The binder covers an open face of the large ribosomal subunit protein uL18 from Dictyoglomus turgidum. This surface is made of several strands, the loops beside them and the edge of a helix, and it mixes exposed tyrosines and aliphatic side chains with lysines and arginines. The binder, an 89-residue minibinder, lays its second and third helices across it.

Target sequence: MIIKRSRKELRRIRHLRIRKKITGTPERPRLAVYKSLRYIYAQIIDDTKGHTLVAASSLEKELRSQLKSTKNIEAAKLVGEVIAKRALEKGIKRVVFDRGGFLYHGKVKALADSARAAGLEF

Starting binder sequence: GKIKAFLLSIKDRIIELYKETGGSFHDVMHKVHDLINRSYDEDKDKYGLSEYDQEIIMDRFMVEMQDLKEKDLFNEGNFRKALEKMINQ

This is the structural model for those sequences.
């Protein structure tokens, strides 16, 4: 680890680089993943207009009622499945994945794998 | 506390983002989430905020916004009240 930079700061730097190279368009919008203390949130975003086209979160009543924990691997899988199904219903099949500077591991991977399994291409 | 001071420092920008979106729930969620994260990255040392504090702040925002959406109460007046509530927790 670089003595003057924390693990969180390194993640932030990676995320800024990703955003500079990844822009969601109407033809291939950006799938962004966010986590909080207790919840997982995913959005599919048209960056050309700053509009969210599709969203899903473990905080939603429909999803929350199916979960014992709203922040674990199972929650991530459910959010991934739901956002992919909602996207497909709106004719969105292809996205660019924005992992938010997180490594492709754990909950982020589980959400992405579940979204792919449900038919989303990225 | 430190979370309150941080949130007060960006309160007006949060309200402006609400107005810029025309009150679109998902656009507010996206843009305010980005603002909170950017402001945290810039000012965490100034306010003494940990990564845990960032997660608490995001939880507060998500909970308040989802509650308004589920009750069909997402409008500017209620958004402002919810913002005050999350700031004063």
């Amino acid at each position: 680890m670089i003595i003057k930079r924390s693990r969180k700061e390194l993640r932030r730097i990676r995320h800024l680089r990703i955003r500079k190279k990844i822009t969601g368009t109407p033809e291939r919008p950006r799938l962004a993943v966010y986590k909080s203390l207790r919840y997982i949130y995913a959005q599919i975003i048209d960056d050309t207009k700053g509009h969210t086209l599709v969203a899903a979160s473990s905080l939603e009543k429909e999803l929350r009622s199916q979960l014992k924990s709203t922040k674990n691997i199972e929650a991530a899988k459910l959010v991934g499945e739901v956002i992919a199904k909602r996207a497909l219903e709106k004719g969105i099949k292809r996205v660019v994945f924005d992992r938010g500077g997180f490594l492709y591991h754990g909950k982020v991977k589980a959400l992405a794998d579940s979204a792919r399994a449900a038919g989303l291409e990225f | 506390g430190k979370i309150k001071a941080f949130l007060l420092s960006i309160k007006d920008r949060i309200i402006e983002l609400y107005k810029e979106t025309g009150g679109s729930f998902h656009d507010v969620m996206h843009k305010v989430h980005d603002l909170i994260n950017r402001s945290y990255d810039e000012d965490k040392d100034k306010y003494g905020l940990s990564e845990y504090d960032q997660e608490i702040i995001m939880d507060r925002f998500m909970v308040e916004m989802q509650d308004l959406k589920e009750k069909d109460l997402f409008n500017e007046g209620n958004f402002r009240k919810a913002l005050e509530k999350m700031i004063n927790q």

Nothing here is measured in a lab: the structures and the effect assigned to each mutant are all computed predictions.

At the start, helix 2 of the binder lies over the target's strands, with His26 and Asp27 hydrogen-bonding to target Thr52 and His30 resting on target Ile45. Helix 3 follows the target loop from Ser36 to Tyr39, where binder Asp59 forms a salt bridge with Arg38. Farther along, binder Glu70 pairs with target Arg64. Mutations are always in the binder, and each mutant is compared with the parent, the best design up to that point.

M29W+N37W+D41E+Y52L scores about level with the parent. Binder Trp37 reaches target Phe102, but Trp29 only grazes target Tyr41, which the methionine lay against, and Leu52 loses most of the tyrosine's contact with target Leu37. Binder position 41 stays clear of the target. The gains and losses may cancel, and the starting design remains the parent.

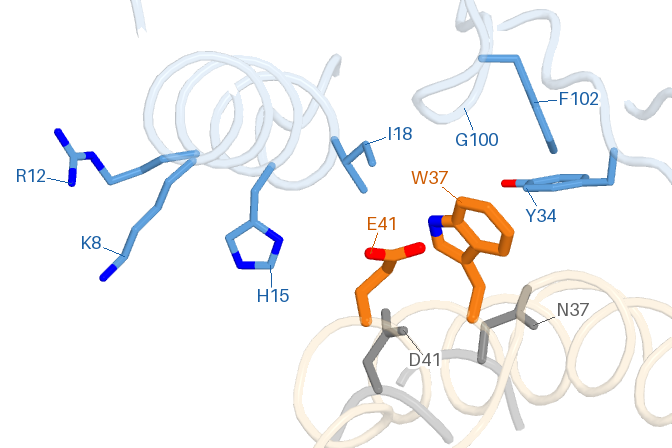
N37W and D41E near target Tyr34, Gly100 and Phe102, with old side chains in gray, new ones in orange and target residues in blue. Each close-up shows one of several predicted models, with close polar atoms joined by dashes; a bond that most other predictions lack is treated as absent in the text.

E51D+E70N leaves predicted affinity essentially unchanged. Binder Asn70 gives up the salt bridge to target Arg64 but hydrogen-bonds to the backbone of target Leu59 and Lys61, while binder Asp51 picks up a contact with target Lys8. The salt bridge appears replaceable, and neither mutation is kept.

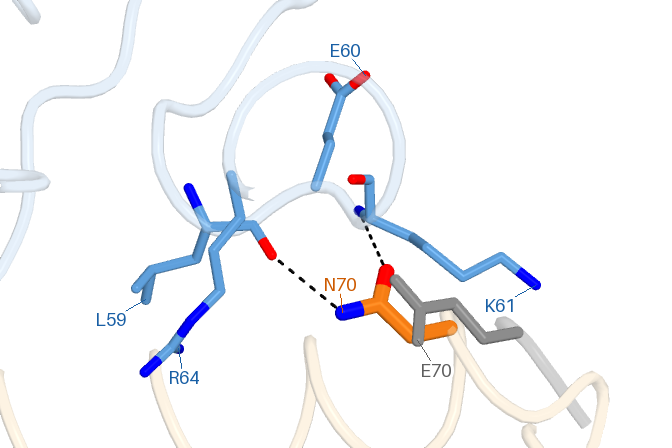
E70N beside target Leu59, Glu60, Lys61 and Arg64.

H26N+H30F+N37M+D41K is expected to help. Where the histidine met only target Ile45, binder Phe30 spreads over Gln43, Ile45 and Gly50. Binder Asn26 keeps the backbone hydrogen bond to target Thr52, and Met37 and Lys41 make no lasting contact. A nonpolar ring covering the strands is a plausible source of the gain, though it is not tested alone. All four mutations are carried forward.

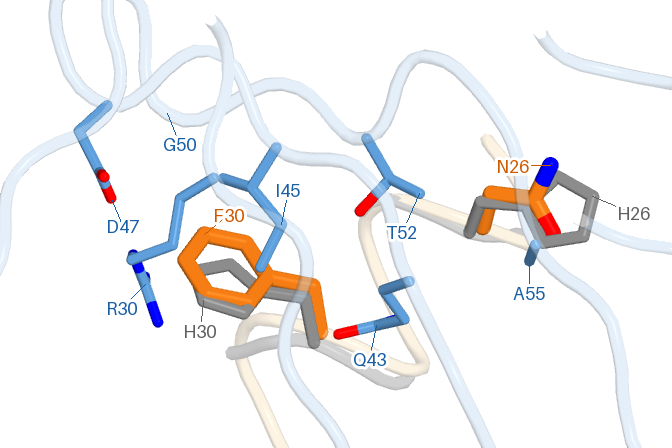
H30F and H26N with target Gln43, Ile45, Gly50 and Thr52.

With F30H+E55D+D59A+Q66M, predicted affinity falls sharply. The complex has no reliable modelled arrangement, so only the parent's contacts can guide us. Alanine cannot reproduce binder Asp59's hydrogen bonds to target Ser36 and Arg38, or its salt bridge. The mutant also undoes Phe30 and alters binder residues lying on target Leu37 and Leu59, so the blame cannot be placed on one change.

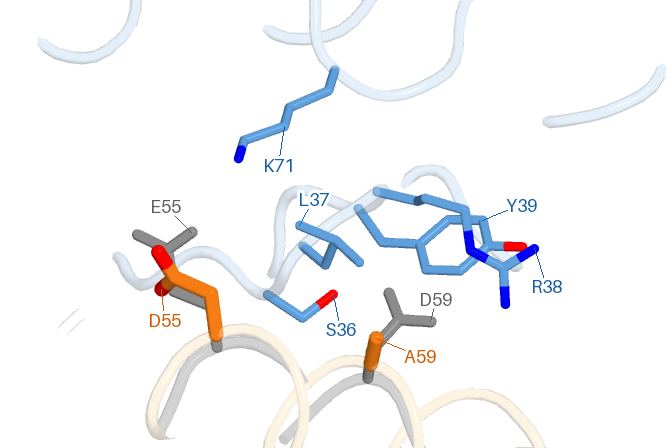
D59A and E55D, overlaid on the parent's pose, near target Ser36, Leu37, Arg38 and Tyr39.

Y52H+I56F+M58E+E70F is predicted to destabilize the complex severely. Again no trustworthy pose emerges. In the parent, binder Tyr52 and Met58 lie against target Leu37 and Ser36, with Ile56 just brushing Leu37. Adding bulk and charge along this loop could spoil the fit, and binder Phe70 cannot supply the polar contacts that glutamate or asparagine makes.

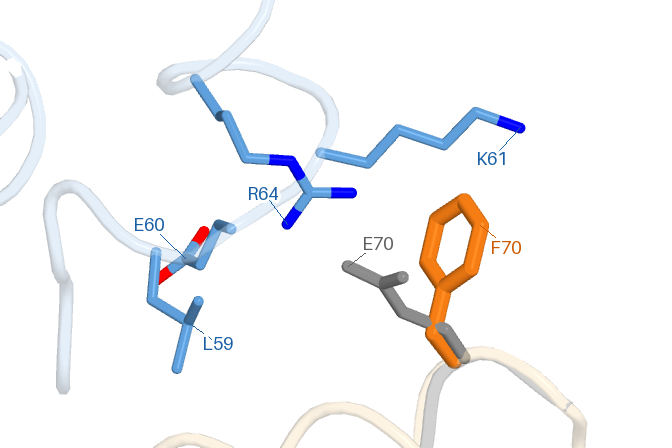
E70F, overlaid on the parent's pose, near target Lys61 and Arg64.

M29I+F30G+D59E scores below the parent. Binder Ile29 still meets target Tyr41, but Gly30 has no side chain to cover target Ile45. Binder Glu59 retains the salt bridge to target Arg38 while losing the hydrogen bonds to Ser36 and the Arg38 backbone. The binder shifts, and its Glu55 loses a backbone hydrogen bond to target Leu37, suggesting that both helices are less well seated.

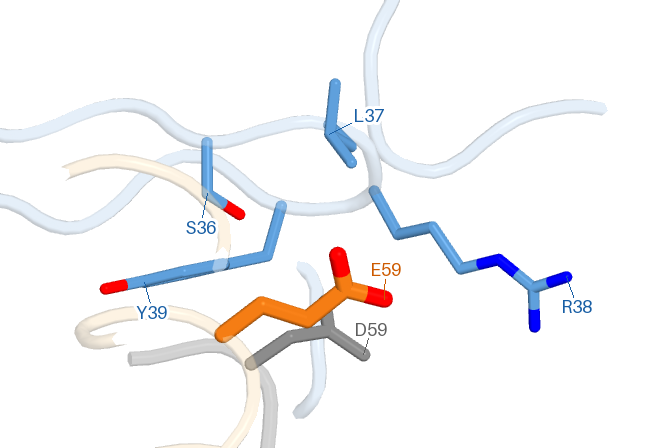
D59E beside target Ser36, Leu37, Arg38 and Tyr39.

F30L+K31P+H33L+V63F is computed to be unfavorable. Binder Leu30 keeps target Ile45 and Gly50 but misses Gln43, and Phe63 only skims target Tyr39, where valine made firm contact. Proline at binder position 31 removes a backbone NH and probably strains helix 2. Binder Leu33 does add target Tyr41 to its contact with Tyr34, but the pose moves and the parent is retained.

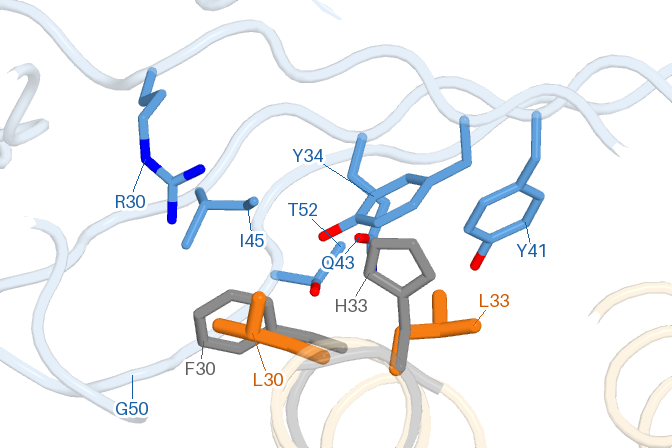
F30L and H33L near target Tyr34, Tyr41, Ile45 and Gly50, with the parent overlaid on the new pose.

K31R+M62F+E70D makes no appreciable difference to predicted affinity. Binder Arg31 hydrogen-bonds to the backbone of target Lys49 and Gly50. Binder Phe62 holds on to target Tyr41 and trades Tyr39 and Leu59 for Ser36, while the shorter Asp70 loses the salt bridge to target Arg64. These exchanges seem tolerable, but none is kept.

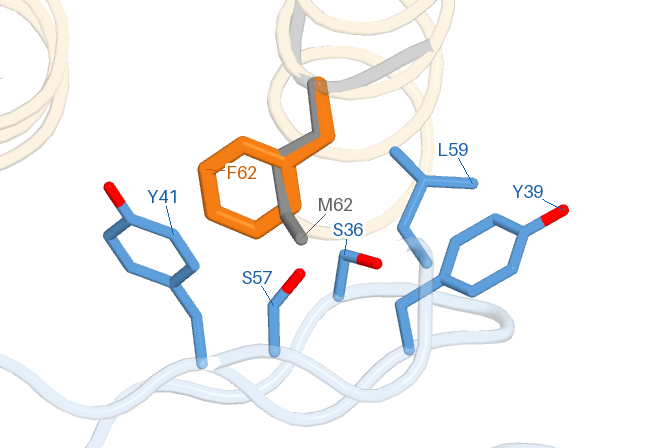
M62F among target Ser36, Tyr39, Tyr41 and Leu59.

F30R+H33A is computed to be roughly neutral. Binder Arg30 still covers target Gln43 and Ile45, presumably with its aliphatic stem, and adds hydrogen bonds to Thr52 and the Gly50 backbone. Binder Ala33 stays against target Tyr34, which gains a hydrogen bond from binder Asp34. Position 30 therefore need not be aromatic, at least in this pairing. The parent stays as it is.

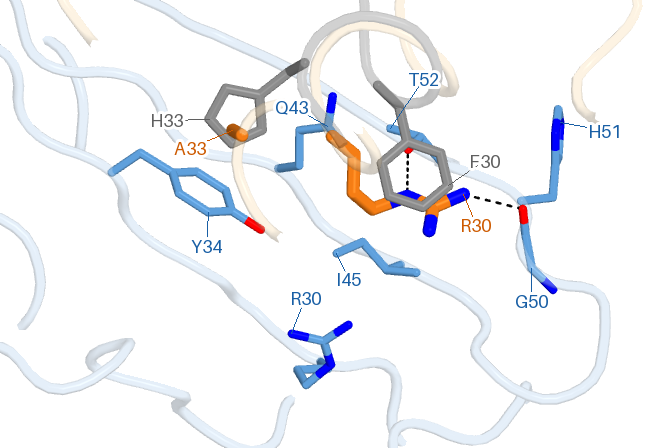
F30R and H33A with target Tyr34, Gln43, Ile45, Gly50 and Thr52.

For H33M+Q54M, predicted affinity rises steeply. Binder His33 lay against target Tyr34 alone, whereas Met33 contacts both Tyr34 and Tyr41. A flexible, nonpolar side chain with a polarizable sulfur is well suited to aromatic rings. Binder Met54 has no persistent target contact in this model, making Met33 the likelier contributor, although the two are not separated. This mutant becomes the parent.

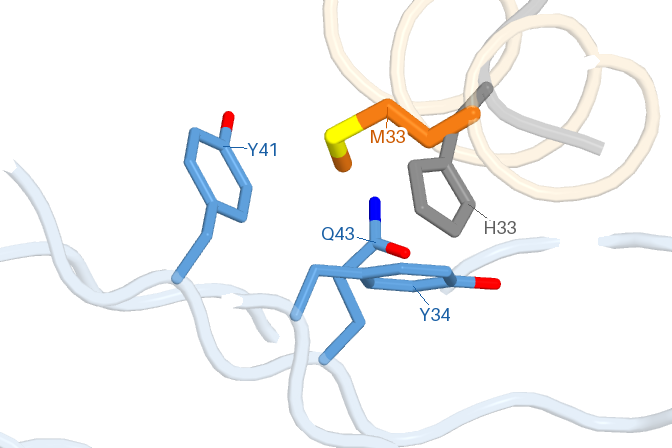
H33M beside target Tyr34, Tyr41 and Gln43.

F30N+D34V+E51L+Q66S scores far below the new parent. No dependable pose is found. The small, polar Asn30 replaces the binder ring that covered target Ile45 and Gly50, and Ser66 shortens a side chain that reached target Leu59. Valine at binder position 34 is a poor helix former, and Leu51 alters a contact with target Phe102. Any of these could contribute.

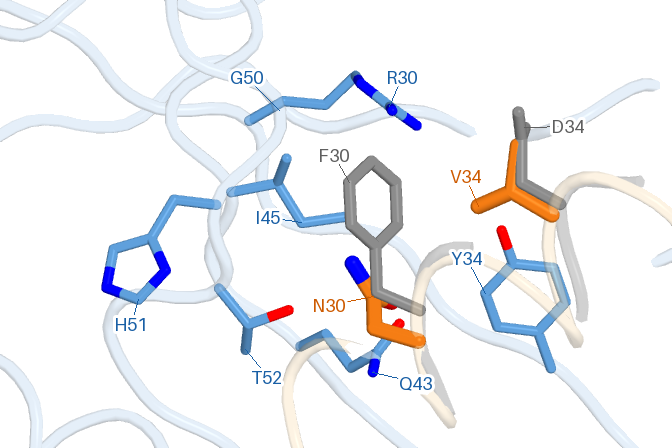
F30N and D34V, overlaid on the parent's pose, near target Arg30, Tyr34, Ile45 and Gly50.

K31S+E51Q+E55K is expected to hurt a great deal. Binder Lys55 keeps the backbone hydrogen bond to target Leu37, but the salt bridge that Glu55 made with target Lys35 disappears. Binder Ser31 and Gln51 also lose touch with target Gly50 and Phe102, respectively. Reversing a charge next to a basic loop is a likely cause.

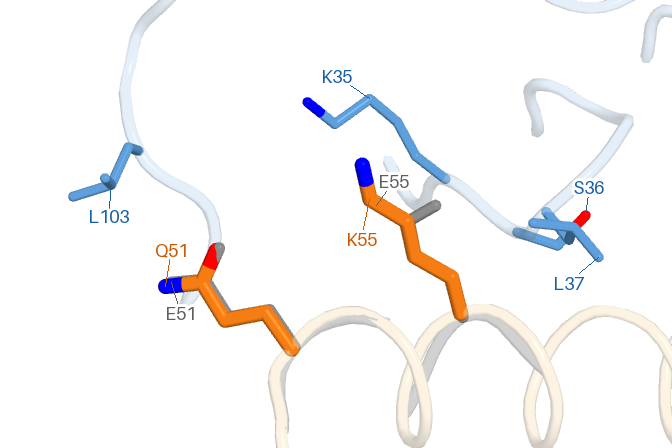
E55K and E51Q near target Lys35, Ser36 and Leu37, with the parent overlaid on the new pose.

D34T+Y40F+D59E is computed to be strongly unfavorable. The contacts do not explain why. Binder Glu59 preserves the aspartate's interactions and adds others with target Leu37 and Tyr39, Thr34 grazes target Tyr34 as before, and Phe40 stays off the interface. Strain from the longer acid or a less stable helix 2 is possible, but more contacts clearly do not guarantee a better prediction.

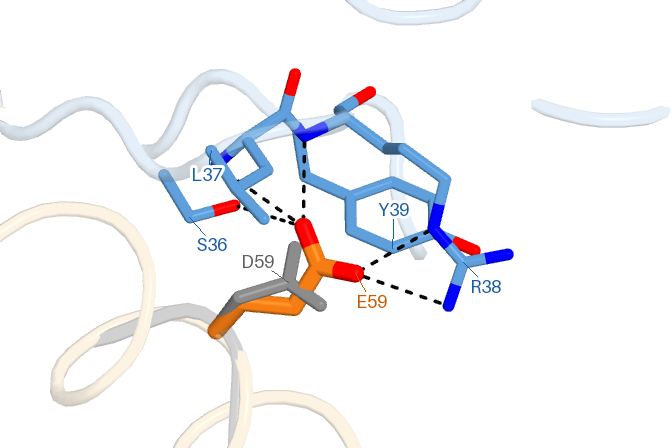
D59E against target Ser36, Leu37, Arg38 and Tyr39.

F25L+D27N+F30V+E55R lowers predicted affinity by a wide margin. Binder Arg55 puts a positive charge close to target Lys35, replacing attraction with likely repulsion. Binder Asn27 loses the hydrogen bond to target His51, Val30 meets target Gln43 and Ile45 but no longer Gly50, and Leu25 gives up a faint contact with target Tyr41. As with Lys55, a basic residue here accompanies a large loss, though other mutations share the blame.

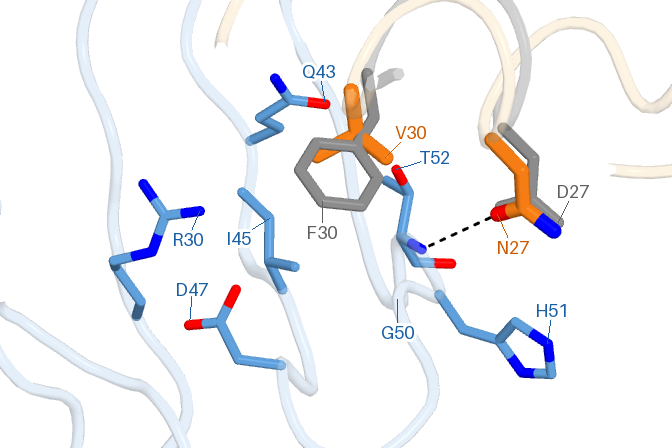
F30V and D27N with target Gln43, Ile45, Gly50, His51 and Thr52.

F30L+M33Q is predicted to destabilize the complex greatly. Each new side chain covers less of the target: binder Leu30 keeps Ile45 but not Gly50, and binder Gln33 keeps Tyr34 but not Tyr41. Glutamine is close to methionine in length, so its polar tip may be what suits the site poorly. The result points to the value of these two positions together.

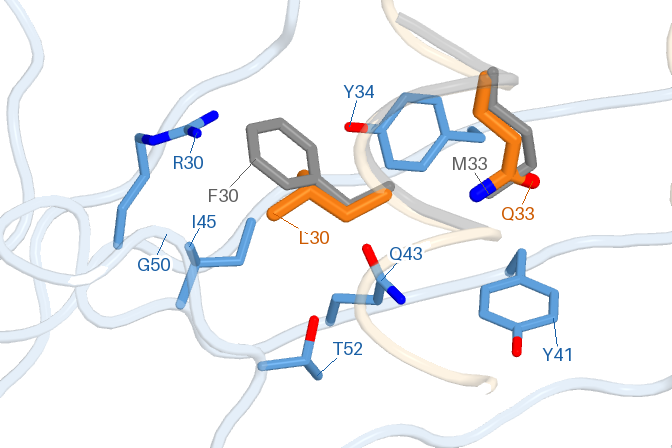
F30L and M33Q near target Tyr34, Tyr41, Ile45 and Gly50, with the parent overlaid on the new pose.

D27L+M29I+M62T is expected to hurt. Binder Leu27 cannot make the aspartate's hydrogen bonds to target His51 and Thr52, and Ile29 comes away from target Tyr41. Binder Thr62 reaches only Tyr41, where methionine also touched target Tyr34 and Ser36. A new hydrogen bond from binder Lys31 to the target's Gly50 backbone apparently does not compensate.

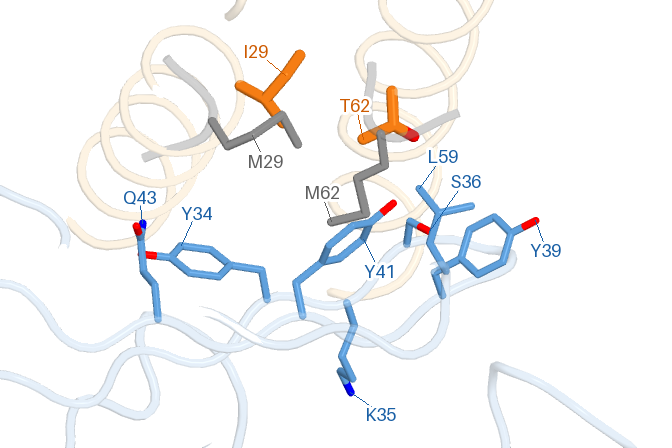
M62T and M29I near target Tyr34, Ser36 and Tyr41.

With K41L+D59F, predicted affinity drops drastically. The binder has no convincing placement. Its Lys41 only brushed target Gly100, whereas its Asp59 bonded to target Ser36 and to both the backbone and side chain of Arg38. A bulky ring with no charge or hydrogen-bonding groups can do none of that, so D59F is the more probable cause.

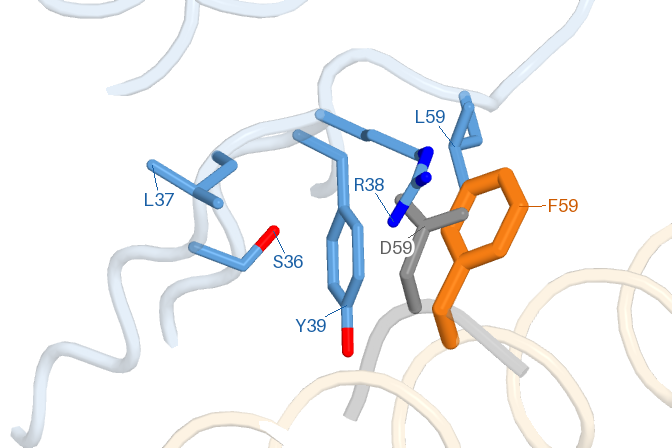
D59F, overlaid on the parent's pose, near target Ser36, Leu37, Arg38 and Tyr39.

S24K+V28T+Y52R scores above the parent. Binder Arg52 lies against target Leu37 as the tyrosine did, while Lys24 and Thr28, like the residues they replace, have no consistent target contact. Binder Phe30 gains a contact with target His51, perhaps through a small adjustment of helix 2, but the contacts offer no clear explanation. All three mutations are kept.

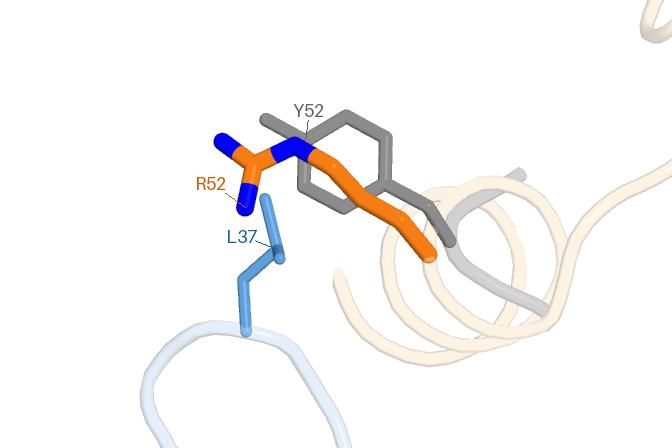
Y52R beside target Leu37.

This mutant is the best design overall. It carries S24K+H26N+V28T+H30F+H33M+N37M+D41K+Y52R+Q54M, has a confidently modelled interface and is predicted to bind far better than the starting design.

Final binder sequence: GKIKAFLLSIKDRIIELYKETGGKFNDTMFKVMDLIMRSYKEDKDKYGLSERDMEIIMDRFMVEMQDLKEKDLFNEGNFRKALEKMINQ

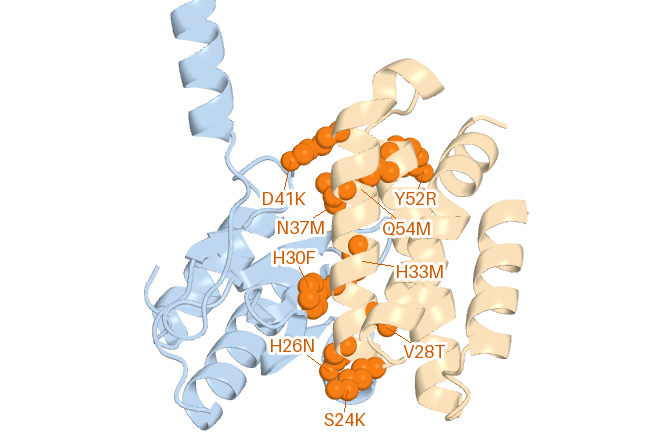
The final complex, with the target in pale blue, the binder in pale orange and side chains that differ from the start as orange spheres.

The predictions favor broad, mostly nonpolar coverage of the target's strands. At binder position 30, that means phenylalanine over target Ile45, Gly50 and His51, with arginine tolerated in one pairing. Methionine at 33 spans target Tyr34 and Tyr41, supported by methionines at 29 and 62, while binder Met37 and Met54 reach target Phe102 in the final model. Binder Asp27 secures the edge through hydrogen bonds to target His51 and Thr52.

Along the target's Lys35 to Arg38 stretch, the predictions favor two acids on the binder: Glu55 facing Lys35, and Asp59 bonding to Ser36 and Arg38. Every mutant that alters either is computed to be worse, even with the other acid substituted, although each also carries other mutations. Binder position 70 is more forgiving and appears to accept asparagine or aspartate. The changes to avoid are a positive charge at 55, replacement of Asp59, small side chains or leucine at 30, and probably proline within helix 2.